# Substitutions in a minibinder against an archaeal PD-(D/E)XK endonuclease-like protein

The target was an archaeal PD-(D/E)XK endonuclease-like domain-containing protein.

Target sequence: MWNQPRIAWSPTRGKLLDNCSRRYVLEHVIGPNDKFVKRKSKIRRLEDHARFGLRDALLTRLEDDDPSMNELRAIIYRNVLRAIIAGEVMDENPHDSVNEVVDLMMHRLRLFDSAPLIGIRRKSTAEMWLVDRLQPLLLDGARQYGAPDIVIQNGSRLCLVRLAMELPSRAPNKAGELELGSMLLWAERNPMIRATVDDIDVVRVGWLGTRWVKWSKKATNEWAAQARSMIAMDIEAMAHLMIFDGSLDELPRSRSIWRCSRCAFNDECPGVEVRGQRRGQKRRQQDPLLA

Starting binder sequence: MTREELEALLDRLDSGDPEDIQRALQAIFRRLAAMAGGNLRLRYHLLDLFVYAFRQFVFAKPDDAEEQARIRERFRAIFDAA

In silico complex, binder last:
Amino acid sequence: MWNQPRIAWSPTRGKLLDNCSRRYVLEHVIGPNDKFVKRKSKIRRLEDHARFGLRDALLTRLEDDDPSMNELRAIIYRNVLRAIIAGEVMDENPHDSVNEVVDLMMHRLRLFDSAPLIGIRRKSTAEMWLVDRLQPLLLDGARQYGAPDIVIQNGSRLCLVRLAMELPSRAPNKAGELELGSMLLWAERNPMIRATVDDIDVVRVGWLGTRWVKWSKKATNEWAAQARSMIAMDIEAMAHLMIFDGSLDELPRSRSIWRCSRCAFNDECPGVEVRGQRRGQKRRQQDPLLA
Amino acid sequence: MTREELEALLDRLDSGDPEDIQRALQAIFRRLAAMAGGNLRLRYHLLDLFVYAFRQFVFAKPDDAEEQARIRERFRAIFDAA
């Protein structure tokens, strides 16, 4: 029998753990074996599903010989429709908004200019490849999903590029910086990567407001070590949560009352007192915000 | 676990050796579980407090001695609260 590590780490799972251990247990400990919890964890806004489609369309364009705009639109459209059919959309009457969200994503796609954003030009001095992010690194007793989307080699310089379909800011906060540092751990363990840390740039390209923005920082050994330490802590905490077999109220509440007021599992979460025990009262007075 | 053992584990978190850091984290989490004595609520609240403190530790600049001292005191308070 093949045995893979039970713990999976990714930037998304690390953020979830940091936000709320109850939410982590719901999605990754209970959810795999509970259809209701699993389905509820997948429900998102229609626009979120359209952004997943935008990523696929962008990667397709970067990989293929210039596919038509109609082909790229179809990729986004299929993703949105699949989510509606699967019941994974929280919007009311989502069919009425399909063309609007697809057109919004096509607008972003058309504005993606790979030359200034990721440095793809003539291949005489550079080599670019897309990375299969579904292949984990086996490190520290876990499956770690920290690979970049794109690797670019230009002479002795190596760029590890992460694409983000939506950003709150051009520069990451400290937690986001350490999350991007997981790409350094991936590069360290990849036998095809010969660059030293001094020759690596960590790059993030993402959509901010009305345009694509680029952020870049030179790698350091300290950054890689900090990322490895944070991931190791996440993995150890996840191992203890994986064996949790009590009731949900025995796990701590989120440290952020604001997160609890916006949580999809608000009605199932025992003992959460968002503005007192009357969660329903406050929900009627507040606009819920999507995570 | 003695105060000396706790301080040694906290020092190992600064060691720069990934395997040493991992072993120290495992020892700390085992101790937190033992301190809870079968009380699941206490166990997982102690775990959450340590995770939060450790994230602050990783974020802190090494040359900010006041912040480093505050973080170390937070670690000690977690173990004293049980």
């Amino acid at each position: 029998m093949w045995n893979q590590p039970r713990i999976a780490w990714s930037p998304t799972r690390g953020k979830l753990l940091d936000n709320c251990s109850r939410r982590y247990v719901l999605e990754h400990v209970i959810g795999p074996n509970d259809k209701f919890v699993k389905r509820k964890s997948k429900i998102r806004r229609l626009e979120d599903h359209a952004r997943f489609g935008l990523r696929d369309a962008l990667l397709t364009r970067l990989e293929d010989d210039d596919p038509s705009m109609n082909e790229l639109r179809a990729i986004i459209y299929r993703n949105v429709l699949r989510a509606i059919i699967a019941g994974e959309v929280m919007d009311e009457n989502p069919h009425d908004s399909v063309n609007e969200v697809v057109d919004l994503m096509m607008h972003r796609l058309r504005l993606f200019d790979s030359a200034p954003l990721i440095g793809i030009r003539r291949k005489s001095t550079a080599e670019m490849w897309l990375v299969d992010r579904l292949q984990p690194l086996l490190l520290d007793g876990a499956r770690q999903y920290g690979a970049p989307d794109i690797v670019i080699q230009n002479g002795s310089r190596l760029c590890l590029v992460r694409l983000a379909m939506e950003l709150p800011s051009r520069a990451p906060n400290k937690a986001g910086e350490l999350e991007l540092g997981s790409m350094l751990l991936w590069a360290e363990r990849n036998p095809m990567i010969r660059a030293t840390v001094d020759d690596i740039d960590v790059v993030r390209v993402g959509w901010l407001g009305t345009r694509w923005v680029k952020w870049s920082k030179k790698a350091t050994n300290e950054w890689a070590a900090q990322a490895r330490s944070m991931i190791a802590m996440d993995i150890e905490a996840m191992a203890h949560l994986m064996i949790f077999d009590g009731s949900l109220d025995e796990l701590p509440r989120s440290r952020s009352i604001w997160r609890c007021s916006r949580c999809a599992f608000n009605d199932e979460c025992p003992g959460v007192e968002v503005r007192g025990q009357r969660r329903g009262q406050k929900r009627r007075q507040q606009d819920p915000l999507l995570a | 676990m003695t105060r000396e053992e706790l301080e040694a584990l906290l020092d190992r978190l600064d060691s720069g050796d990934p395997e040493d850091i991992q072993r120290a984290l495992q020892a700390i989490f085992r101790r937190l579980a033992a301190m809870a004595g079968g009380n699941l609520r206490l166990r997982y609240h102690l775990l959450d407090l340590f995770v939060y403190a450790f994230r602050q530790f990783v974020f802190a600049k090494p040359d900010d001695a006041e912040e480093q001292a505050r973080i170390r005191e937070r670690f000690r308070a977690i173990f004293d609260a049980a």

All structures and outcomes described here were predicted by computation, and none was measured in an experiment.

## Variant 1: p.Tyr44Gln + p.Tyr52Asp

The predicted effect of p.Tyr44Gln + p.Tyr52Asp was strongly negative, so the starting design remained the template. Both tyrosines sat on binder helix 3. Tyr44 had hydrogen-bonded to the backbone of target His240 and nestled among His240, Leu241, Phe244 and Leu251, while Tyr52 had leaned on target Arg255.

The variant could not be placed reliably on the target, leaving its contacts unknown. Removing an aromatic ring from a largely hydrophobic patch was a plausible cause, but either substitution could have done the damage.

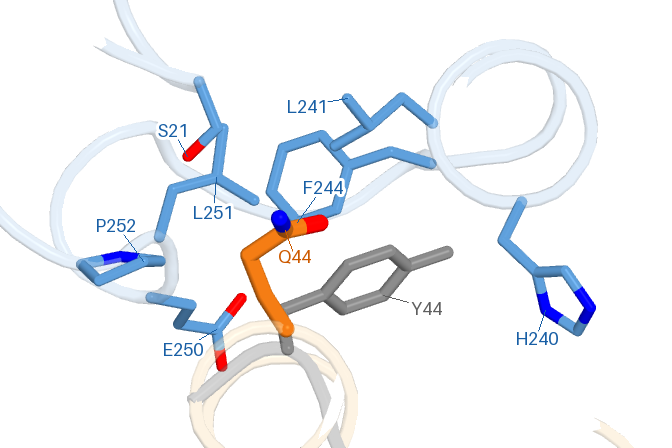
Binder p.Tyr44Gln, overlaid on the template's pose, with the old side chain in gray, the new one in orange, and target residues including His240, Leu241, Phe244 and Leu251 in blue. Throughout, dashed lines are the polar contacts of just the one model drawn; the description keeps to bonds found in a majority of the models.

## Variant 2: p.Arg43Ala + p.Phe54Tyr

With p.Arg43Ala + p.Phe54Tyr, the design was a far poorer predicted binder and was set aside. On helix 3, Arg43 had formed a hydrogen bond with target His240, whereas alanine made no lasting contact. Binder Tyr44 also stopped packing against that histidine.

Phe54 had rested against target Ser229 and Met233. Tyrosine kept the methionine contact and hydrogen-bonded to the serine. The cost may have come from the losses around His240, the extra bulk at binder position 54, or both.

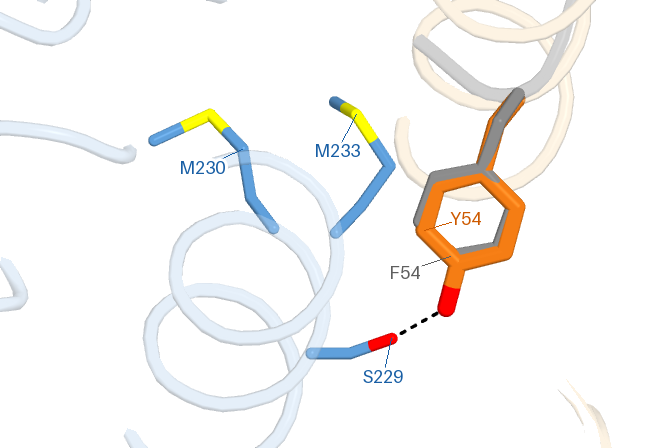
Binder p.Phe54Tyr beside target Ser229, Met230 and Met233.

## Variant 3: p.Arg55Tyr

On its own, p.Arg55Tyr was predicted to destabilize the complex severely, and it was not kept. Arg55, on helix 3, had formed salt bridges with target Asp18 and Asp234 and lain against Met233. No dependable binding mode emerged with tyrosine. A neutral ring cannot balance carboxylates as a guanidinium group does, which suggested that this acidic site needed the positive charge.

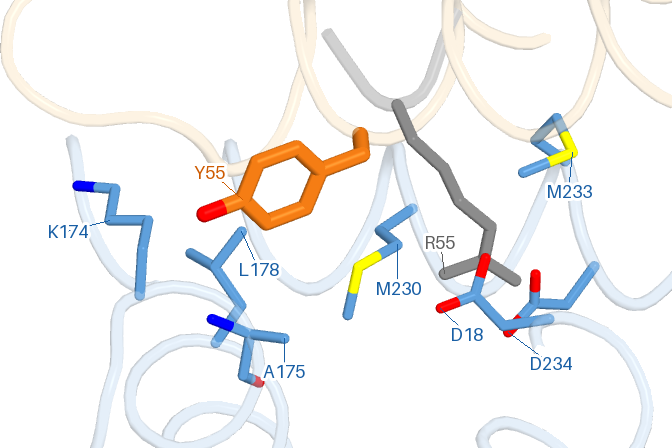
Binder p.Arg55Tyr, overlaid on the template's pose, near target Asp18, Met233 and Asp234.

## Variant 4: p.Leu47Val

The p.Leu47Val variant was inferior by the score, and the template stayed the same. Leu47 had reached from helix 3 to target Ala237 and His240, but valine held no consistent contact. Valine is also hydrophobic but is one carbon shorter, so it probably could not span the gap.

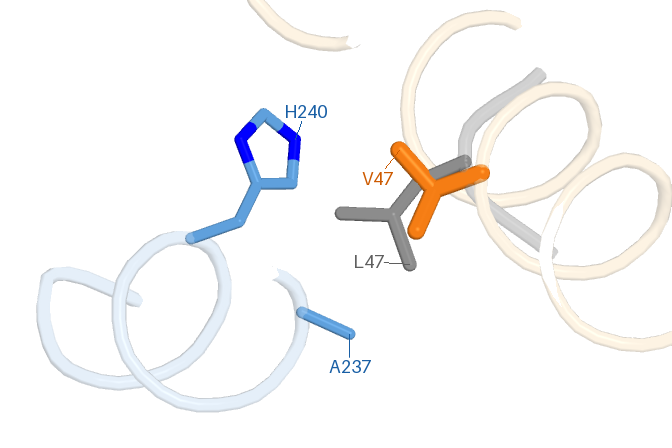
Binder p.Leu47Val opposite target Ala237 and His240.

## Variant 5: p.Gln22Lys + p.His45Tyr

Together, p.Gln22Lys + p.His45Tyr were predicted to improve binding, and this variant became the template. On helix 2, Gln22 had only grazed target Asp140, while lysine lay against Ser229 and Met233, presumably using its long aliphatic stem. On helix 3, His45 had touched target Pro252, and tyrosine met Asp287 and Leu289 instead.

The binder also shifted as a whole. Its Arg30 gained a salt bridge with target Glu236, its Gln26 moved its packing from Glu236 to Met233, and its Leu42 reached Leu289. Binder Pro18 and Leu25 let go of target Arg228 and Ala232, respectively. With so much movement, this variant alone could not show which substitution helped.

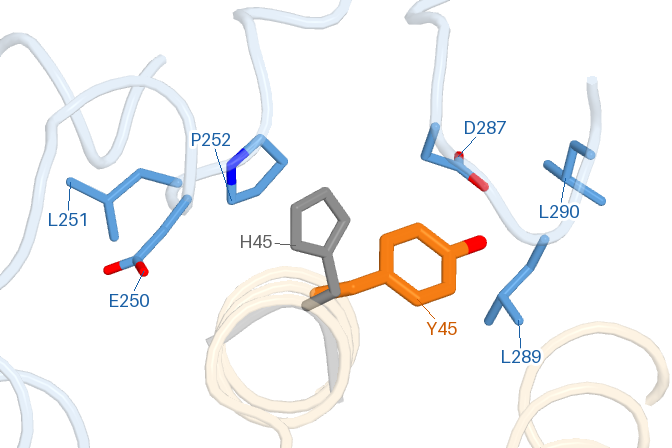
Binder p.His45Tyr among target residues including Pro252, Asp287 and Leu289.

## Variant 6: p.Phe54Asn

The substitution p.Phe54Asn gave a better predicted binder and was carried forward. In the template, Phe54 had contacted target Ser229, Met230 and Met233. Asparagine still touched both methionines and added hydrogen bonds to Asp234 and the backbone of Met230.

Elsewhere, binder Pro18 and Val58 picked up target Ser229 and binder Arg55 reached Ala175, although binder Leu42 and Leu47 lost Leu289 and His240, respectively. The new hydrogen bonds may have contributed, but removing the ring may simply have let the helices fit together more closely.

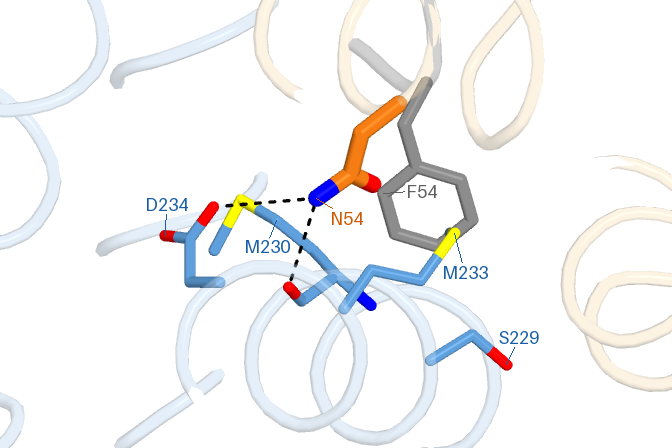
Binder p.Phe54Asn with target Ser229, Met230, Met233 and Asp234.

## Variant 7: p.Arg55Phe + p.Phe59Tyr

The pair p.Arg55Phe + p.Phe59Tyr was predicted to impair binding greatly and was dropped. Besides its salt bridges to target Asp18 and Asp234, Arg55 had been hydrogen-bonding to the backbone of Gly14. One turn along helix 3, Phe59 had sat among target Lys174, Glu177, Leu178 and Gln226.

The modelled complex was too uncertain to assign new contacts. The result echoed the earlier aromatic replacement of Arg55, so losing the arginine may have been enough to explain it. The effect of Tyr59 stayed unresolved.

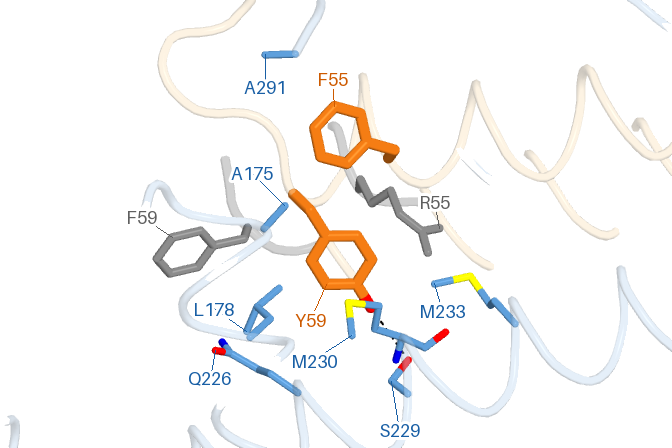
Binder p.Arg55Phe + p.Phe59Tyr near target Ala175, Leu178, Gln226 and Met230.

## Variant 8: p.Tyr45His

The reversion p.Tyr45His had an essentially neutral predicted effect, and the template kept its tyrosine. By this point Tyr45 rested on target Pro288. Histidine returned to Pro252, and binder Arg41 lost its packing against target Asp249. Either ring seemed acceptable here, which pointed indirectly to Lys22 as the source of the gain in variant 5.

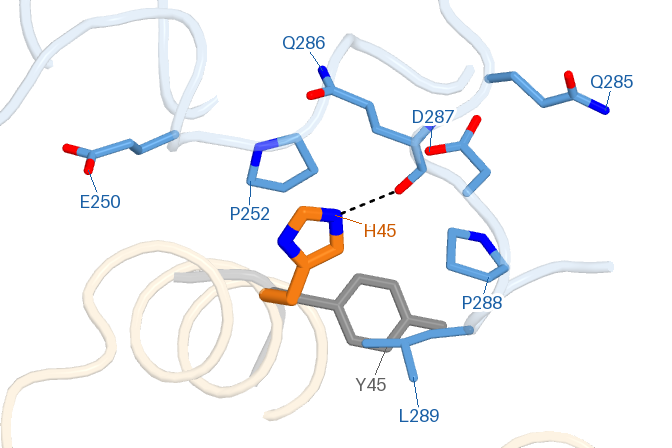
Binder p.Tyr45His with target residues including Pro252, Pro288 and Leu289.

## Variant 9: p.Leu25Tyr + p.Phe59Ala

For p.Leu25Tyr + p.Phe59Ala the predicted effect was negative, and neither was retained. Position 25, on helix 2, touched target Met233 with either side chain. Ala59 kept target Lys174 and Leu178 but no longer reached Glu177 or Gln226.

Nearby, binder Gln56 lost its hydrogen bond to target Lys174, and binder Val58 parted from Ser229. This pattern suggested a loosening of that end of helix 3, though a penalty from Tyr25 could not be excluded.

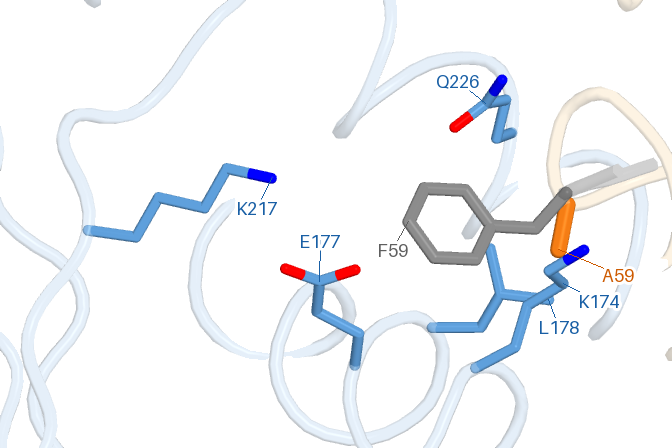
Binder p.Phe59Ala facing target Lys174, Glu177, Leu178 and Gln226.

## Variant 10: p.Gln26Ile + p.Asp48Glu

By the score, p.Gln26Ile + p.Asp48Glu was about level with the template and did not replace it. On helix 2, isoleucine kept the contact with target Met233 and exchanged the glutamine's hydrogen bond to Glu236 for packing. On helix 3, Glu48 stayed against target Pro252 but lacked the salt bridge that aspartate had made with Arg255, despite carrying the same charge. Binder Phe50 gained a contact with target Glu236, so added packing may have offset the polar losses.

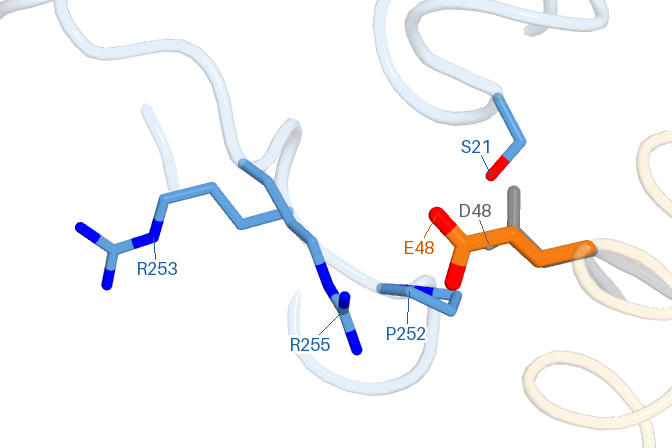
Binder p.Asp48Glu near target Ser21, Pro252, Arg253 and Arg255.

## Variant 11: p.Glu19Pro + p.Phe29His

Predicted binding hardly changed with p.Glu19Pro + p.Phe29His, and the template stood. Both positions lay on helix 2. Residue 19 merely brushed target Ser229 before and after. Phe29 had contacted target Glu236 and His240, and histidine kept only His240, which binder Leu47 also regained. A smaller, more polar ring appeared to be tolerated.

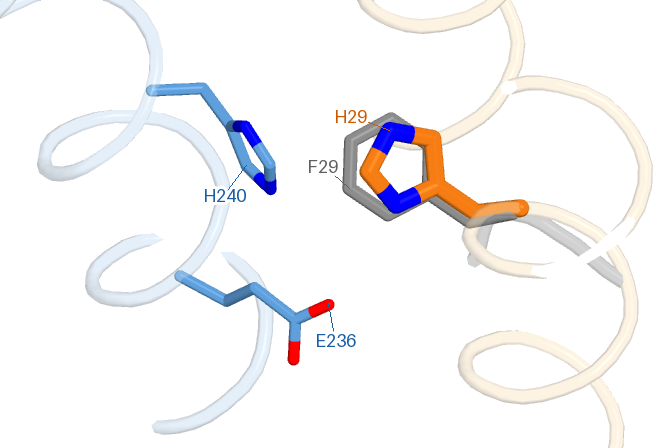
Binder p.Phe29His beside target Glu236 and His240.

## Variant 12: p.Glu19Asp + p.Glu67Ile

The combination p.Glu19Asp + p.Glu67Ile made a comparable predicted binder and was not adopted. Asp19 skimmed target Ser229 just as glutamate had, and position 67, on helix 4, had no persistent target contact with either residue. Binder Arg55 lost its contact with target Ala175 at no evident cost. The outcome fitted two positions outside the core of the interface.

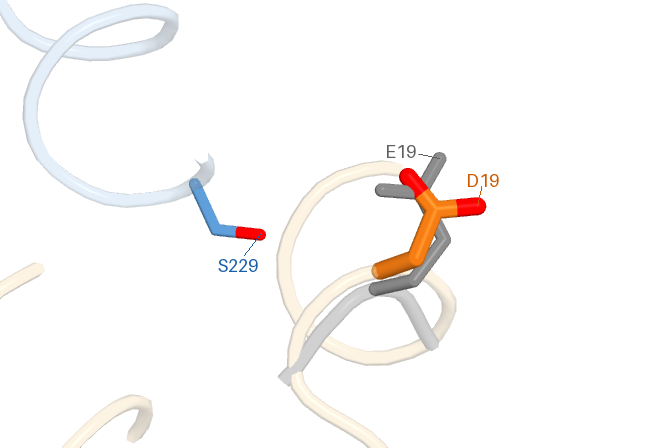
Binder p.Glu19Asp next to target Ser229.

## Variant 13: p.Tyr45His + p.Asn54Gly

Introducing p.Tyr45His + p.Asn54Gly was predicted to stabilize the complex, and both entered the template. His45 traded the tyrosine's contact with target Pro288 for Pro252 and Leu289. Gly54 gave up the asparagine's hydrogen bonds and made only glancing contact with target Met230 and Met233. Binder Phe59 newly reached Met230, while binder Gln26, Arg41 and Phe50 each lost some packing.

Because p.Tyr45His alone had been neutral, glycine was the likelier contributor. The contacts did not readily explain the gain. One inference consistent with phenylalanine, tyrosine, asparagine and glycine was that small size mattered more at position 54 than hydrogen bonding.

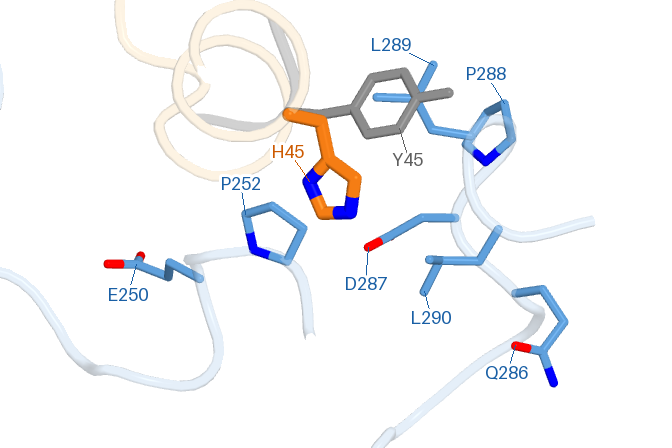
Binder p.Tyr45His alongside target Glu250, Pro252, Pro288 and Leu289.

## Variant 14: p.Arg30Ile

The substitution p.Arg30Ile was predicted to leave binding much as it was, so arginine stayed. Arg30 had formed a salt bridge from helix 2 to target Glu236. Isoleucine found no stable partner, and binder Phe29 also lost touch with Glu236. The bridge apparently added little, as is common for charge pairs that must compete with water.

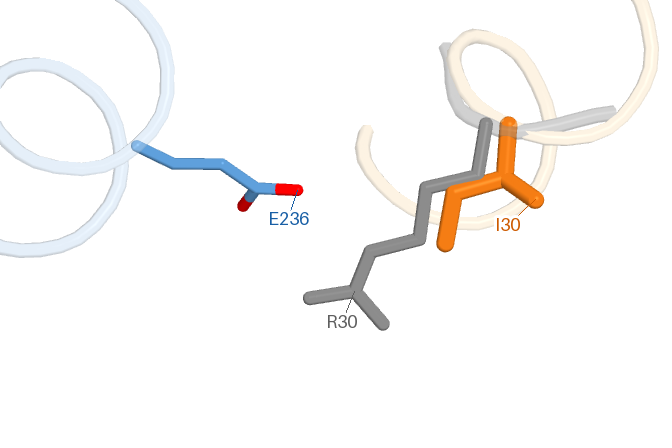
Binder p.Arg30Ile opposite target Glu236.

## Variant 15: p.Gln26Val + p.Leu40His

The predicted effect of p.Gln26Val + p.Leu40His was negligible, leaving the template unchanged. On helix 2, Val26 lost the hydrogen bond to target Glu236 and scarcely reached that residue or Met233. On helix 3, His40 kept the leucine's contact with target Glu250, added Gly246 and hydrogen-bonded to Asp245.

Binder Arg43 and Tyr44 also engaged Asp245, through a salt bridge and a hydrogen bond, respectively. These gains may have been cancelled by the loss at position 26 or by the cost of stripping water from polar groups.

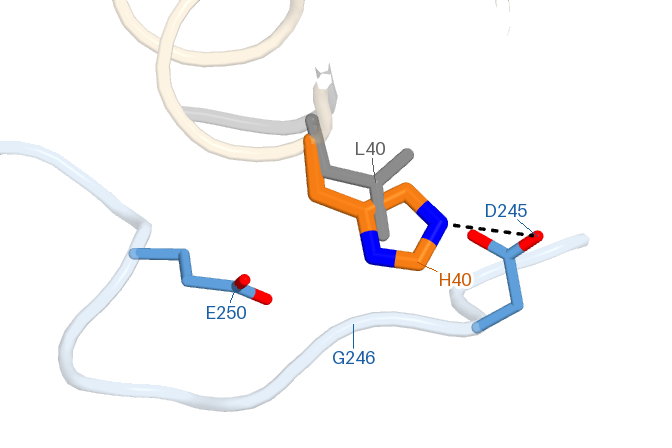
Binder p.Leu40His with target Asp245, Gly246 and Glu250.

## The resulting design and what the predictions favored

Variant 13 was the best design overall and a far better predicted binder than the start, with a confidently modelled interface. Since position 45 had returned to histidine, its net difference was p.Gln22Lys + p.Phe54Gly.

Final binder sequence: MTREELEALLDRLDSGDPEDIKRALQAIFRRLAAMAGGNLRLRYHLLDLFVYAGRQFVFAKPDDAEEQARIRERFRAIFDAA

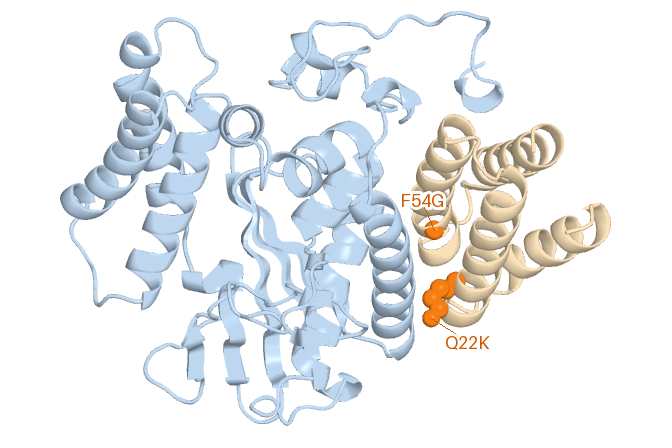
The whole final complex, with the target in pale blue, the binder in pale orange, and the side chains that differ from the start as orange spheres.

The predictions favored an interface carried mainly by binder helix 3. The clearest requirement was arginine at position 55, paired with target Asp18 and Asp234, and position 47 needed the reach of leucine toward target Ala237. Paired substitutions also supported, less directly, aromatic residues at position 44 against target Leu241, Phe244 and Leu251, at 52 against Arg255, and at 59 against Lys174 and Leu178. Between these anchors, the models preferred a very small residue at 54, and probably lysine at 22 lying across target Ser229 and Met233.

Binder positions 19, 26, 29, 30, 40, 45, 48 and 67 tolerated the replacements tried, mostly in pairs, and extra polar contacts around target Asp245 brought no net predicted gain. The predictions argued against putting an aromatic ring in place of Arg55, shortening Leu47, stripping the aromatic anchors from helix 3, or crowding position 54.